The target is a helix-turn-helix transcriptional regulator from Pedobacter frigoris: MLNLKLSEIKNLEVFSDGNYIPPDMHVVTNFLELLEVHFRAEHGPEFYSKELKLNLEVLNGLTKCYLSKTVHRLIDERIHQEALKLLKYSTLNIKQISYELGVSDPTWFSRCFRKHEGISPRAFKKALSEKS

The starting binder is a nanobody, numbered sequentially rather than by an antibody scheme: QVQLQESGGGLVQAGGSLRLSCATSTHSFSIFDMAWFRQAPGKEREFVAVLSAIGGITDYANSVKNRFTISRDNAKNTVYLQMNSLKPEDTAVYYCAAAWLVLGSRSAESYDNWGQGTQVTVSS

Computed backbone of the complex, before any changes:
């Protein structure tokens, strides 16, 4: 969960000599704040660029500059990190996790999960149970 | 799955220095925020330092500012905590923690990947 707001980053810059924050990095942190609020419902990069009042090409340039990843990739990764959290810390089954993440097709969810982890969500969950 | 292994703890005299290391097992290390927390006996785990993946921004607990420095070596997938001017109240188990892009959160609840901890003891 993101607990540090953009204003807090700016305040740290004002009160600390150790951190310089380039002006355009604020765009990327604003994107990440929007992503945290919306990632379950808004999977398309166009939503985020529209909310930031930027062309998607410009936003991608900034996320690549600071994070070496496109907007689309960052959205996919945030969804994936939540899937891992739900598998580790909830009792939800794979279909329920898919629904919670705004993915209507559990088969598609499992395919995307395997792309990230190399194993299915079921196999990942089984491995966690064997550790406990 | 991110695995974290701390090392470098030990016994040190007050005023001395110690360098903690946290090695990671993941090739995706560069996009994780990395933090150090510590826990003294009978106390709650407290924030020490964080290095954000975005912009390399660092933040420190007031009790350690200007004495501790967090840094990372991406070639070695390792995060360090340089601790100078150590005091007896710095005695604790030190934990390395990692989370995906949490913008330098100070909250332990934001971190879901933890090391086993390394003991630091500072004697007078």
């Amino acid at each position: 969960m993101l607990n540090l707001k953009l204003s807090e980053i700016k305040n740290l810059e004002v009160f600390s000599d150790g951190n310089y924050i380039p002006p355009d990095m604020h765009v990327v942190t604003n994107f990440l704040e929007l992503l945290e609020v919306h990632f379950r419902a808004e999977h398309g990069p166009e939503f985020y660029s529209k909310e930031l009042k930027l062309n998607l090409e410009v936003l991608n340039g900034l996320t690549k500059c600071y994070l070496s990843k496109t907007v689309h990739r960052l959205i996919d990764e945030r969804i994936h990190q939540e899937a891992l959290k739900l598998l580790k810390y909830s009792t939800l089954n794979i279909k329920q996790i898919s629904y919670e993440l705004g993915v209507s097709d559990p088969t598609w969810f499992s395919r995307c999960f395997r792309k990230h982890e190399g194993i299915s969500p079921r196999a990942f969950k089984k491995a966690l149970s064997e550790k406990s | 799955q991110v695995q974290l292994q701390e090392s470098g703890g030990g016994l040190v005299q007050a005023g001395g220095s110690l360098r903690l290391s946290c090695a990671t097992s993941t090739h995706s290390f560069s996009i994780f925020d990395m933090a150090w927390f510590r826990q003294a006996p009978g106390k709650e785990r407290e924030f020490v330092a964080v290095l954000s993946a975005i912009g390399g921004i660092t933040d420190y607990a007031n009790s350690v500012k200007n004495r501790f420095t967090i840094s990372r070596d991406n070639a070695k997938n390792t995060v360090y905590l340089q601790m100078n001017s150590l005091k007896p109240e710095d005695t604790a188990v030190y934990y390395c923690a990692a989370a995906w892009l949490v913008l330098g959160s100070r909250s332990a609840e934001s971190y879901d990947n933890w090391g086993q901890g390394t003991q630091v003891t500072v004697s007078s």

The site is mostly helical. The nanobody's CDR2 loop lies against the target's Ile21, Met25, Val28, Tyr66 and Leu67, CDR1 meets Lys69, and CDR3 stretches from Thr29 and Leu32 across to Glu77, Arg78 and Gln81. All structures and binding effects here come from computer prediction, with nothing measured. Each round makes swaps in the nanobody and is compared with the template, the best design so far.

What does Trp100Phe do in CDR3, where the tryptophan rests against the target's Leu35, Glu77, Arg78 and Gln81?

Prediction: The variant ranks lower and has no reliable binding pose. Phenylalanine's smaller ring probably cannot span the same surface.

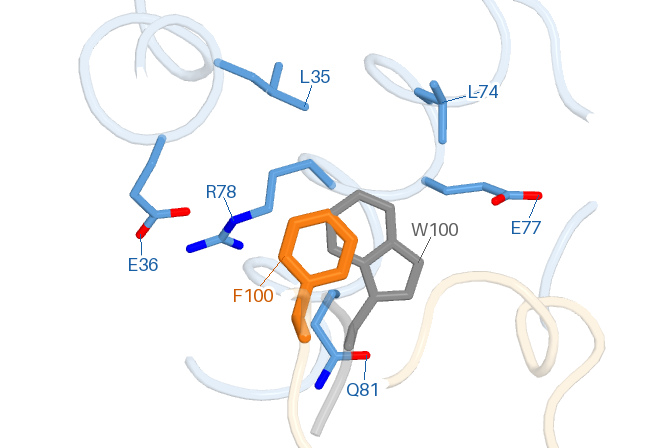
Trp100Phe, with the old side chain gray, the new one orange, and target residues including Leu35, Glu77 and Arg78 blue. In every panel, a dashed line is a polar contact in that particular model; the description keeps to bonds found in a majority of the models.

How does Ile31Asn fare in CDR1, where isoleucine leans on the target's Lys69?

Prediction: Computed binding goes up sharply, and this becomes the template. Asn31 hydrogen-bonds to Lys69, and the binder's Trp100 gains a hydrogen bond to the target's Glu77. A small amide seems to suit this polar spot better than a hydrocarbon.

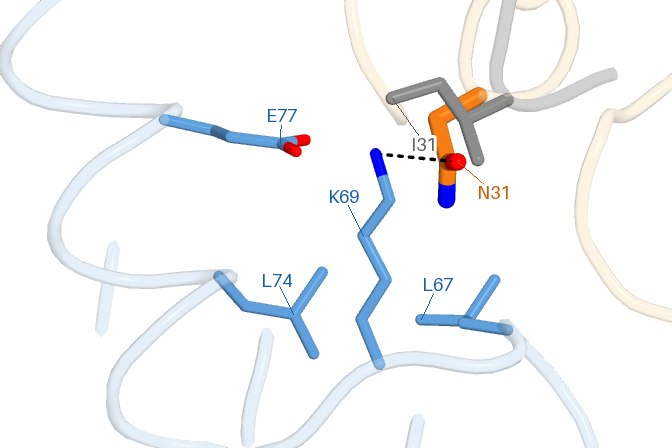
Ile31Asn beside the target's Leu67 and Lys69.

Ala53 in CDR2 only grazes the target's Tyr66 and Leu67. What happens with Ala53Met?

Prediction: It scores below the template. Methionine merely brushes Tyr66, while the binder's Ile54 loses its packing there, so the added length may disturb the loop.

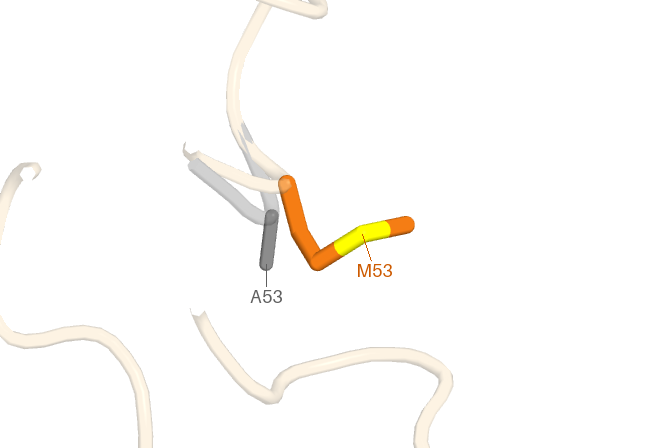
Ala53Met, with no target residue near enough to draw.

Gly55 in CDR2 skims the target's Met25, and Gly104 in CDR3 has no lasting contact. What about Gly55Arg/Gly104Asn?

Prediction: The pair ranks far lower. Arg55 packs against the target's Tyr66 and hydrogen-bonds to the backbone of Cys65 and Tyr66, while Asn104 stays unengaged. The pose shifts: the binder's Ile54 trades Val28 for Leu32, Trp100 loses Leu74, and Leu103 loses Thr29. This round cannot separate the two swaps.

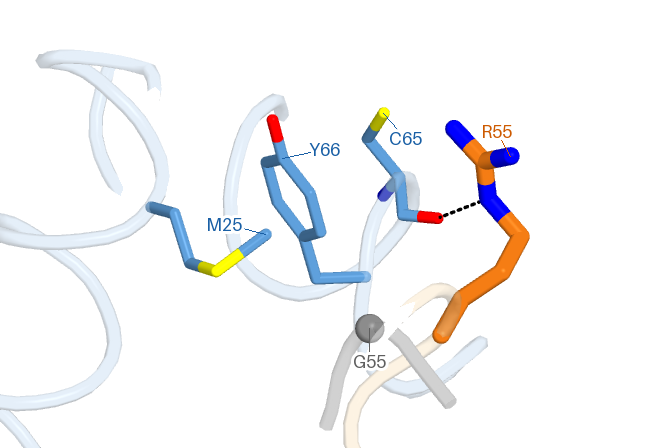
Gly55Arg with the target's Met25, Cys65 and Tyr66.

And Gly104Asn alone, at that noncontacting position?

Prediction: Computed binding drops steeply, leaving no dependable pose. This swap is damaging by itself, perhaps because the loop needs glycine's flexibility or small size.

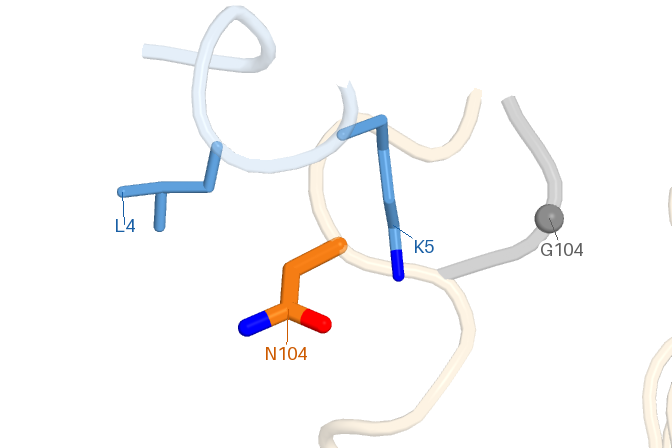
Gly104Asn overlaid on the template's pose, near the target's Leu4 and Lys5.

Leu103 in CDR3 lies against the target's Thr29 and Glu33. How does Leu103Trp compare?

Prediction: It scores far below the template, with no trustworthy placement. The indole is probably too bulky against this helix.

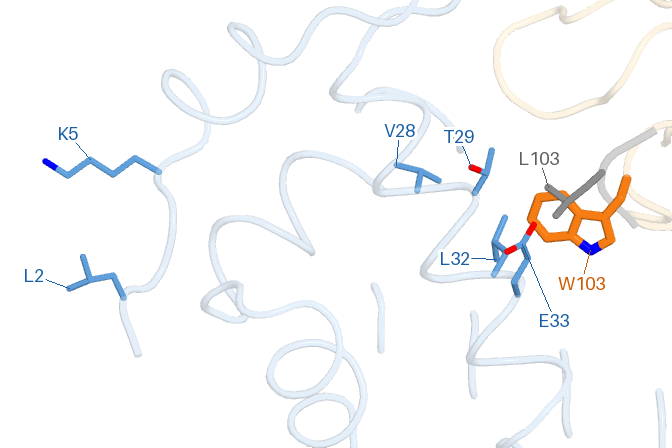
Leu103Trp near the target's Thr29, Leu32 and Glu33.

What comes of Gly104Glu/Ser105Asp, at two CDR3 positions without stable target contacts?

Prediction: The pair is predicted to weaken binding greatly, and no clear pose emerges. Losing the glycine could explain this, though the adjacent negative charges may contribute.

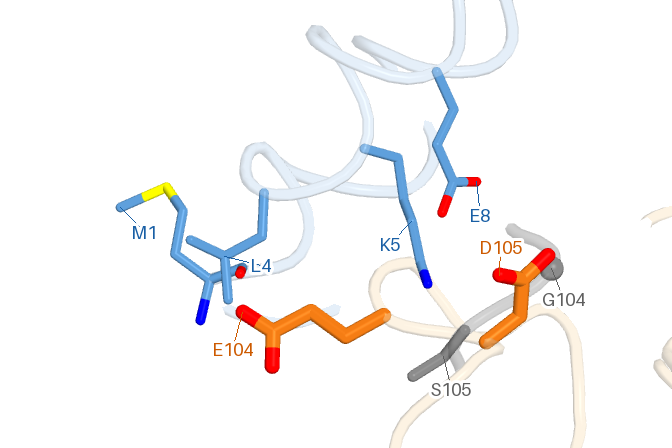
Gly104Glu/Ser105Asp overlaid on the template's pose, near the target's Lys5 and Glu8.

Ile54 in CDR2 nestles among the target's Met25, Val28, Thr29, Tyr66 and Leu67. What does Ile54Trp do?

Prediction: It ranks much lower and cannot be placed with confidence. This largely hydrophobic pocket likely lacks room for two fused rings.

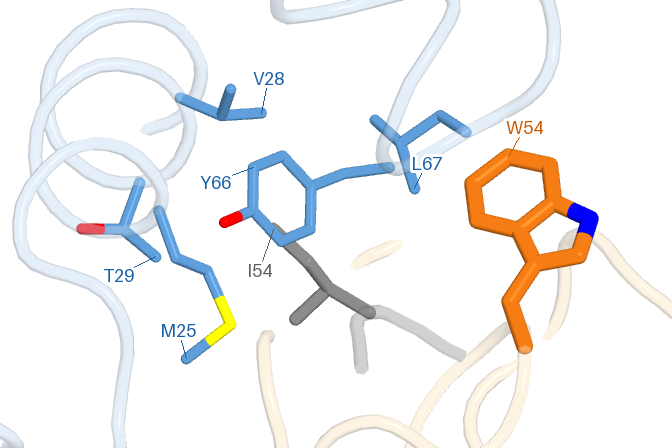
Ile54Trp overlaid on the template's pose, among the target's Met25, Val28, Tyr66 and Leu67.

What about Asn31Trp, at the residue that hydrogen-bonds to the target's Lys69?

Prediction: Computed binding falls a long way, with no convincing pose. Tryptophan removes the amide and adds bulk, and either could matter.

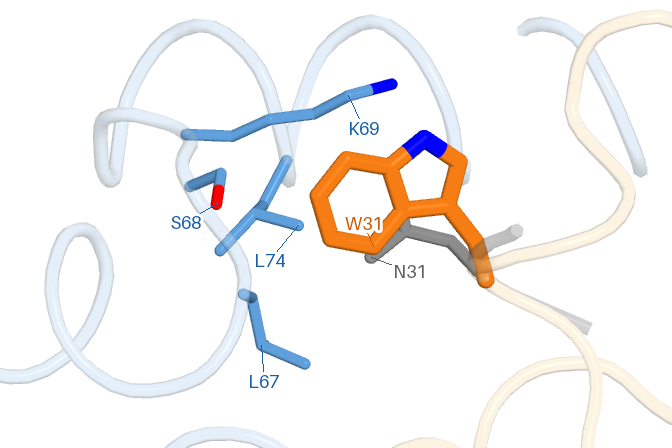
Asn31Trp beside the target's Leu67, Ser68 and Lys69.

How does Leu103Thr/Gly104Thr fare, replacing the leucine on the target's Thr29 and Glu33 along with its noncontacting neighbor?

Prediction: It scores below the template. Thr103 just reaches Thr29 and Leu32, and Thr104 makes no lasting contact. Thinner packing, the missing glycine or both could be responsible.

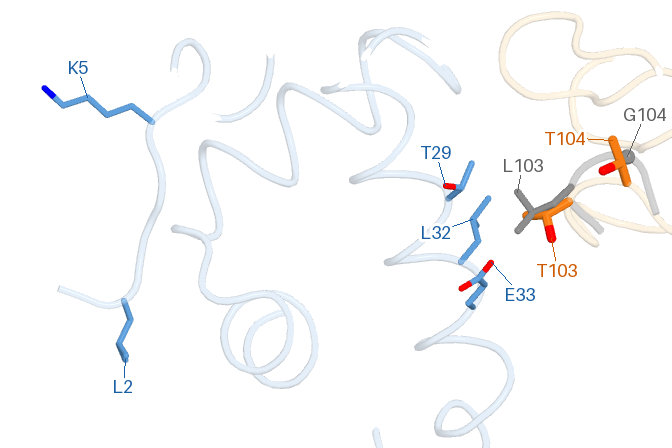
Leu103Thr/Gly104Thr near the target's Thr29, Leu32 and Glu33.

Ser52 in CDR2 has no persistent contact with the target. What is the effect of Ser52Ala?

Prediction: The variant ranks higher and becomes the template. Ala52 also stays off the target, and the binder's Asn31 loses its hydrogen bond to Lys69. The contacts do not explain the gain.

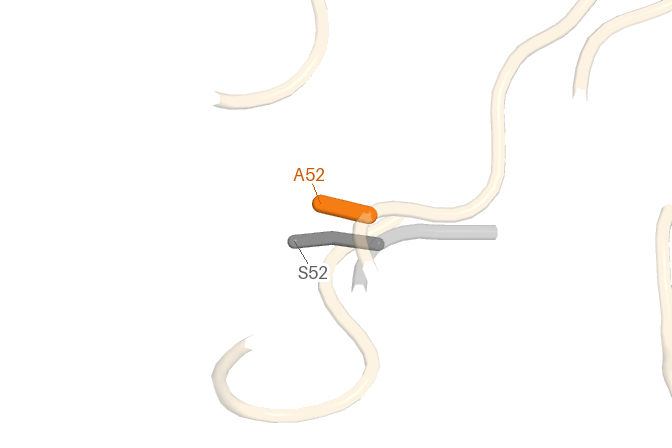
Ser52Ala, with no target residue within drawing range.

Ile57 in CDR2 covers the target's Asn19, Ile21 and Met25. What happens with Ile57Arg?

Prediction: It ranks about level, so the template stays. Arg57 holds no steady contact, and the binder's Lys65 loses a salt bridge to the target's Asp17. The binder's Asn113 gains a hydrogen bond to the target's Lys88, which may offset those losses.

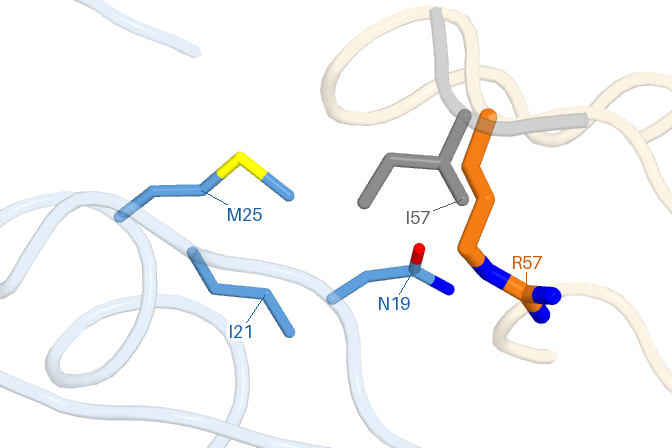
Ile57Arg with the target's Asn19, Ile21 and Met25.

What does Gly55Gln do, where glycine lightly touches the target's Met25?

Prediction: Computed binding goes down, even though Gln55 packs against the target's Pro22 and Met25. The CDR2 turn may prefer a backbone shape that glycine adopts most easily.

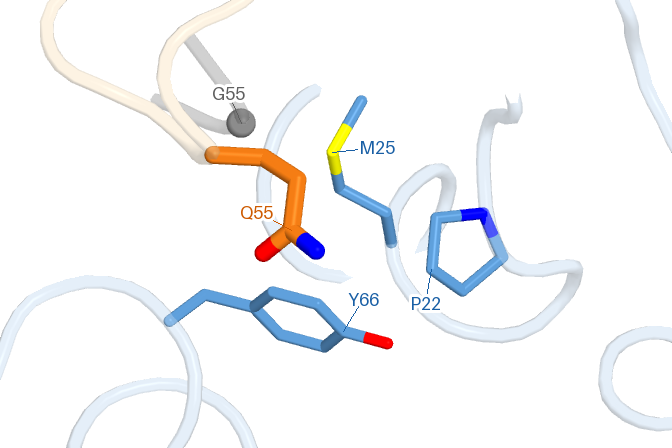
Gly55Gln beside the target's Pro22, Met25 and Tyr66.

Phe32 in CDR1 grazes the target's Gln81, while Ile54 occupies the pocket between Met25 and Leu67. How does Phe32Ile/Ile54Leu compare?

Prediction: The pair scores above the template and replaces it. Ile32 has no stable contact, Leu54 keeps the same five partners, and the binder's Asn31 now packs against the target's Leu67. The loops may settle more snugly, but neither swap can be credited alone.

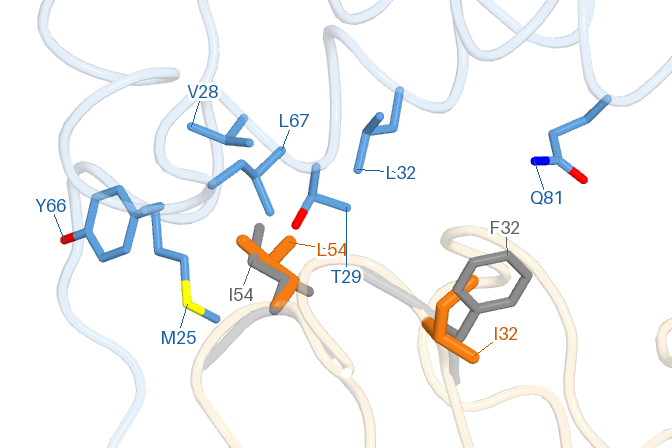
Phe32Ile/Ile54Leu with the target's Met25, Val28, Tyr66, Leu67 and Gln81.

Asn31 now both touches the target's Leu67 and hydrogen-bonds to its backbone. What about reverting it with Asn31Ile?

Prediction: The reversion is predicted to weaken binding severely, leaving the pose uncertain. Isoleucine's side chain cannot hydrogen-bond, which again suggests a preference for a small polar residue here.

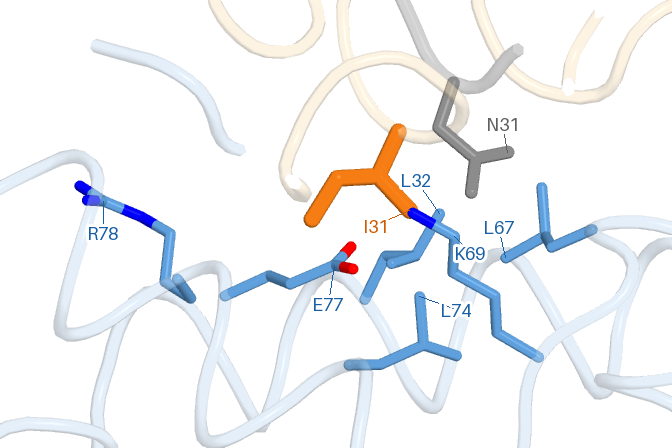
Asn31Ile near the target's Leu67, Lys69 and Leu74.

Leu54 sits in its pocket, and Trp100 contacts the target's Leu35, Leu74, Glu77, Arg78 and Gln81, hydrogen-bonding to Glu77. What comes of Leu54Ser/Trp100His?

Prediction: The variant ranks far lower, with no credible pose. Both swaps shrink a major nonpolar contact, a likely cause, though their shares are unknown.

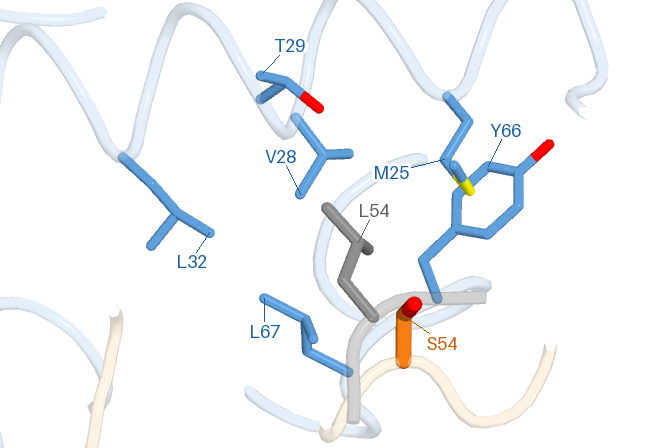
Leu54Ser overlaid on the template's pose, among the target's Met25, Val28, Tyr66 and Leu67.

Leu103 currently rests on the target's Thr29, Leu32 and Glu33. How does Leu103Met fare?

Prediction: It scores below the template. Methionine keeps Thr29 and Leu32 and reaches the target's Ile9, but lets go of Glu33. Leucine's compact, branched shape may fit the helix better.

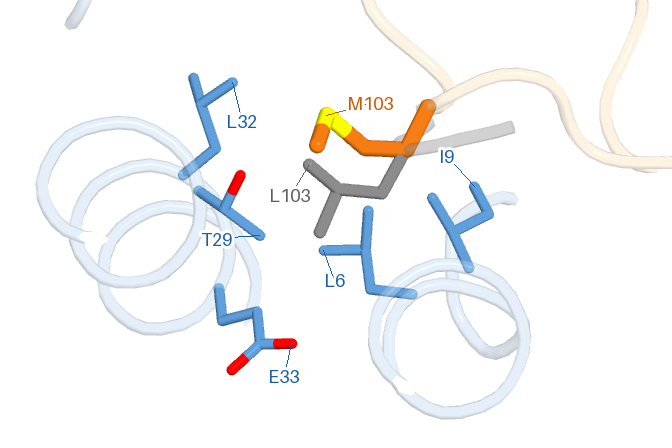
Leu103Met with the target's Ile9, Thr29, Leu32 and Glu33.

The best design overall carries Ile31Asn/Phe32Ile/Ser52Ala/Ile54Leu and ranks far above the start, with a confidently predicted interface: QVQLQESGGGLVQAGGSLRLSCATSTHSFSNIDMAWFRQAPGKEREFVAVLAALGGITDYANSVKNRFTISRDNAKNTVYLQMNSLKPEDTAVYYCAAAWLVLGSRSAESYDNWGQGTQVTVSS

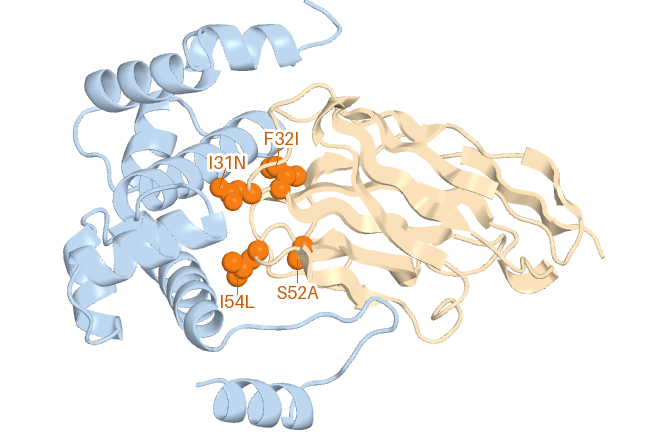
The final complex, with the target pale blue, the binder pale orange, and side chains that differ from the start as orange spheres.

For this target, the predictions favor medium-sized aliphatic side chains at two binder positions: leucine or isoleucine at 54, in the pocket formed by the target's Met25, Val28, Thr29, Tyr66 and Leu67, and leucine at 103, against Thr29, Leu32 and Glu33. They favor tryptophan at 100, spanning the target's Leu35 to Gln81 patch and hydrogen-bonding to Glu77, and asparagine at 31, offering a hydrogen bond near Leu67 and Lys69. The binder's Leu101 packs on the target's Leu32 and Leu67, and the backbone of its Thr58 bonds to Asn19, but neither is varied here. Position 57 appears more forgiving.

Around these anchors, the predictions favor staying small, with alanine at 52 and 53 and glycine at 55 and 104. They argue against tryptophan at 31, 54 or 103, a smaller ring at 100, and enlarging a loop residue simply because it has few contacts.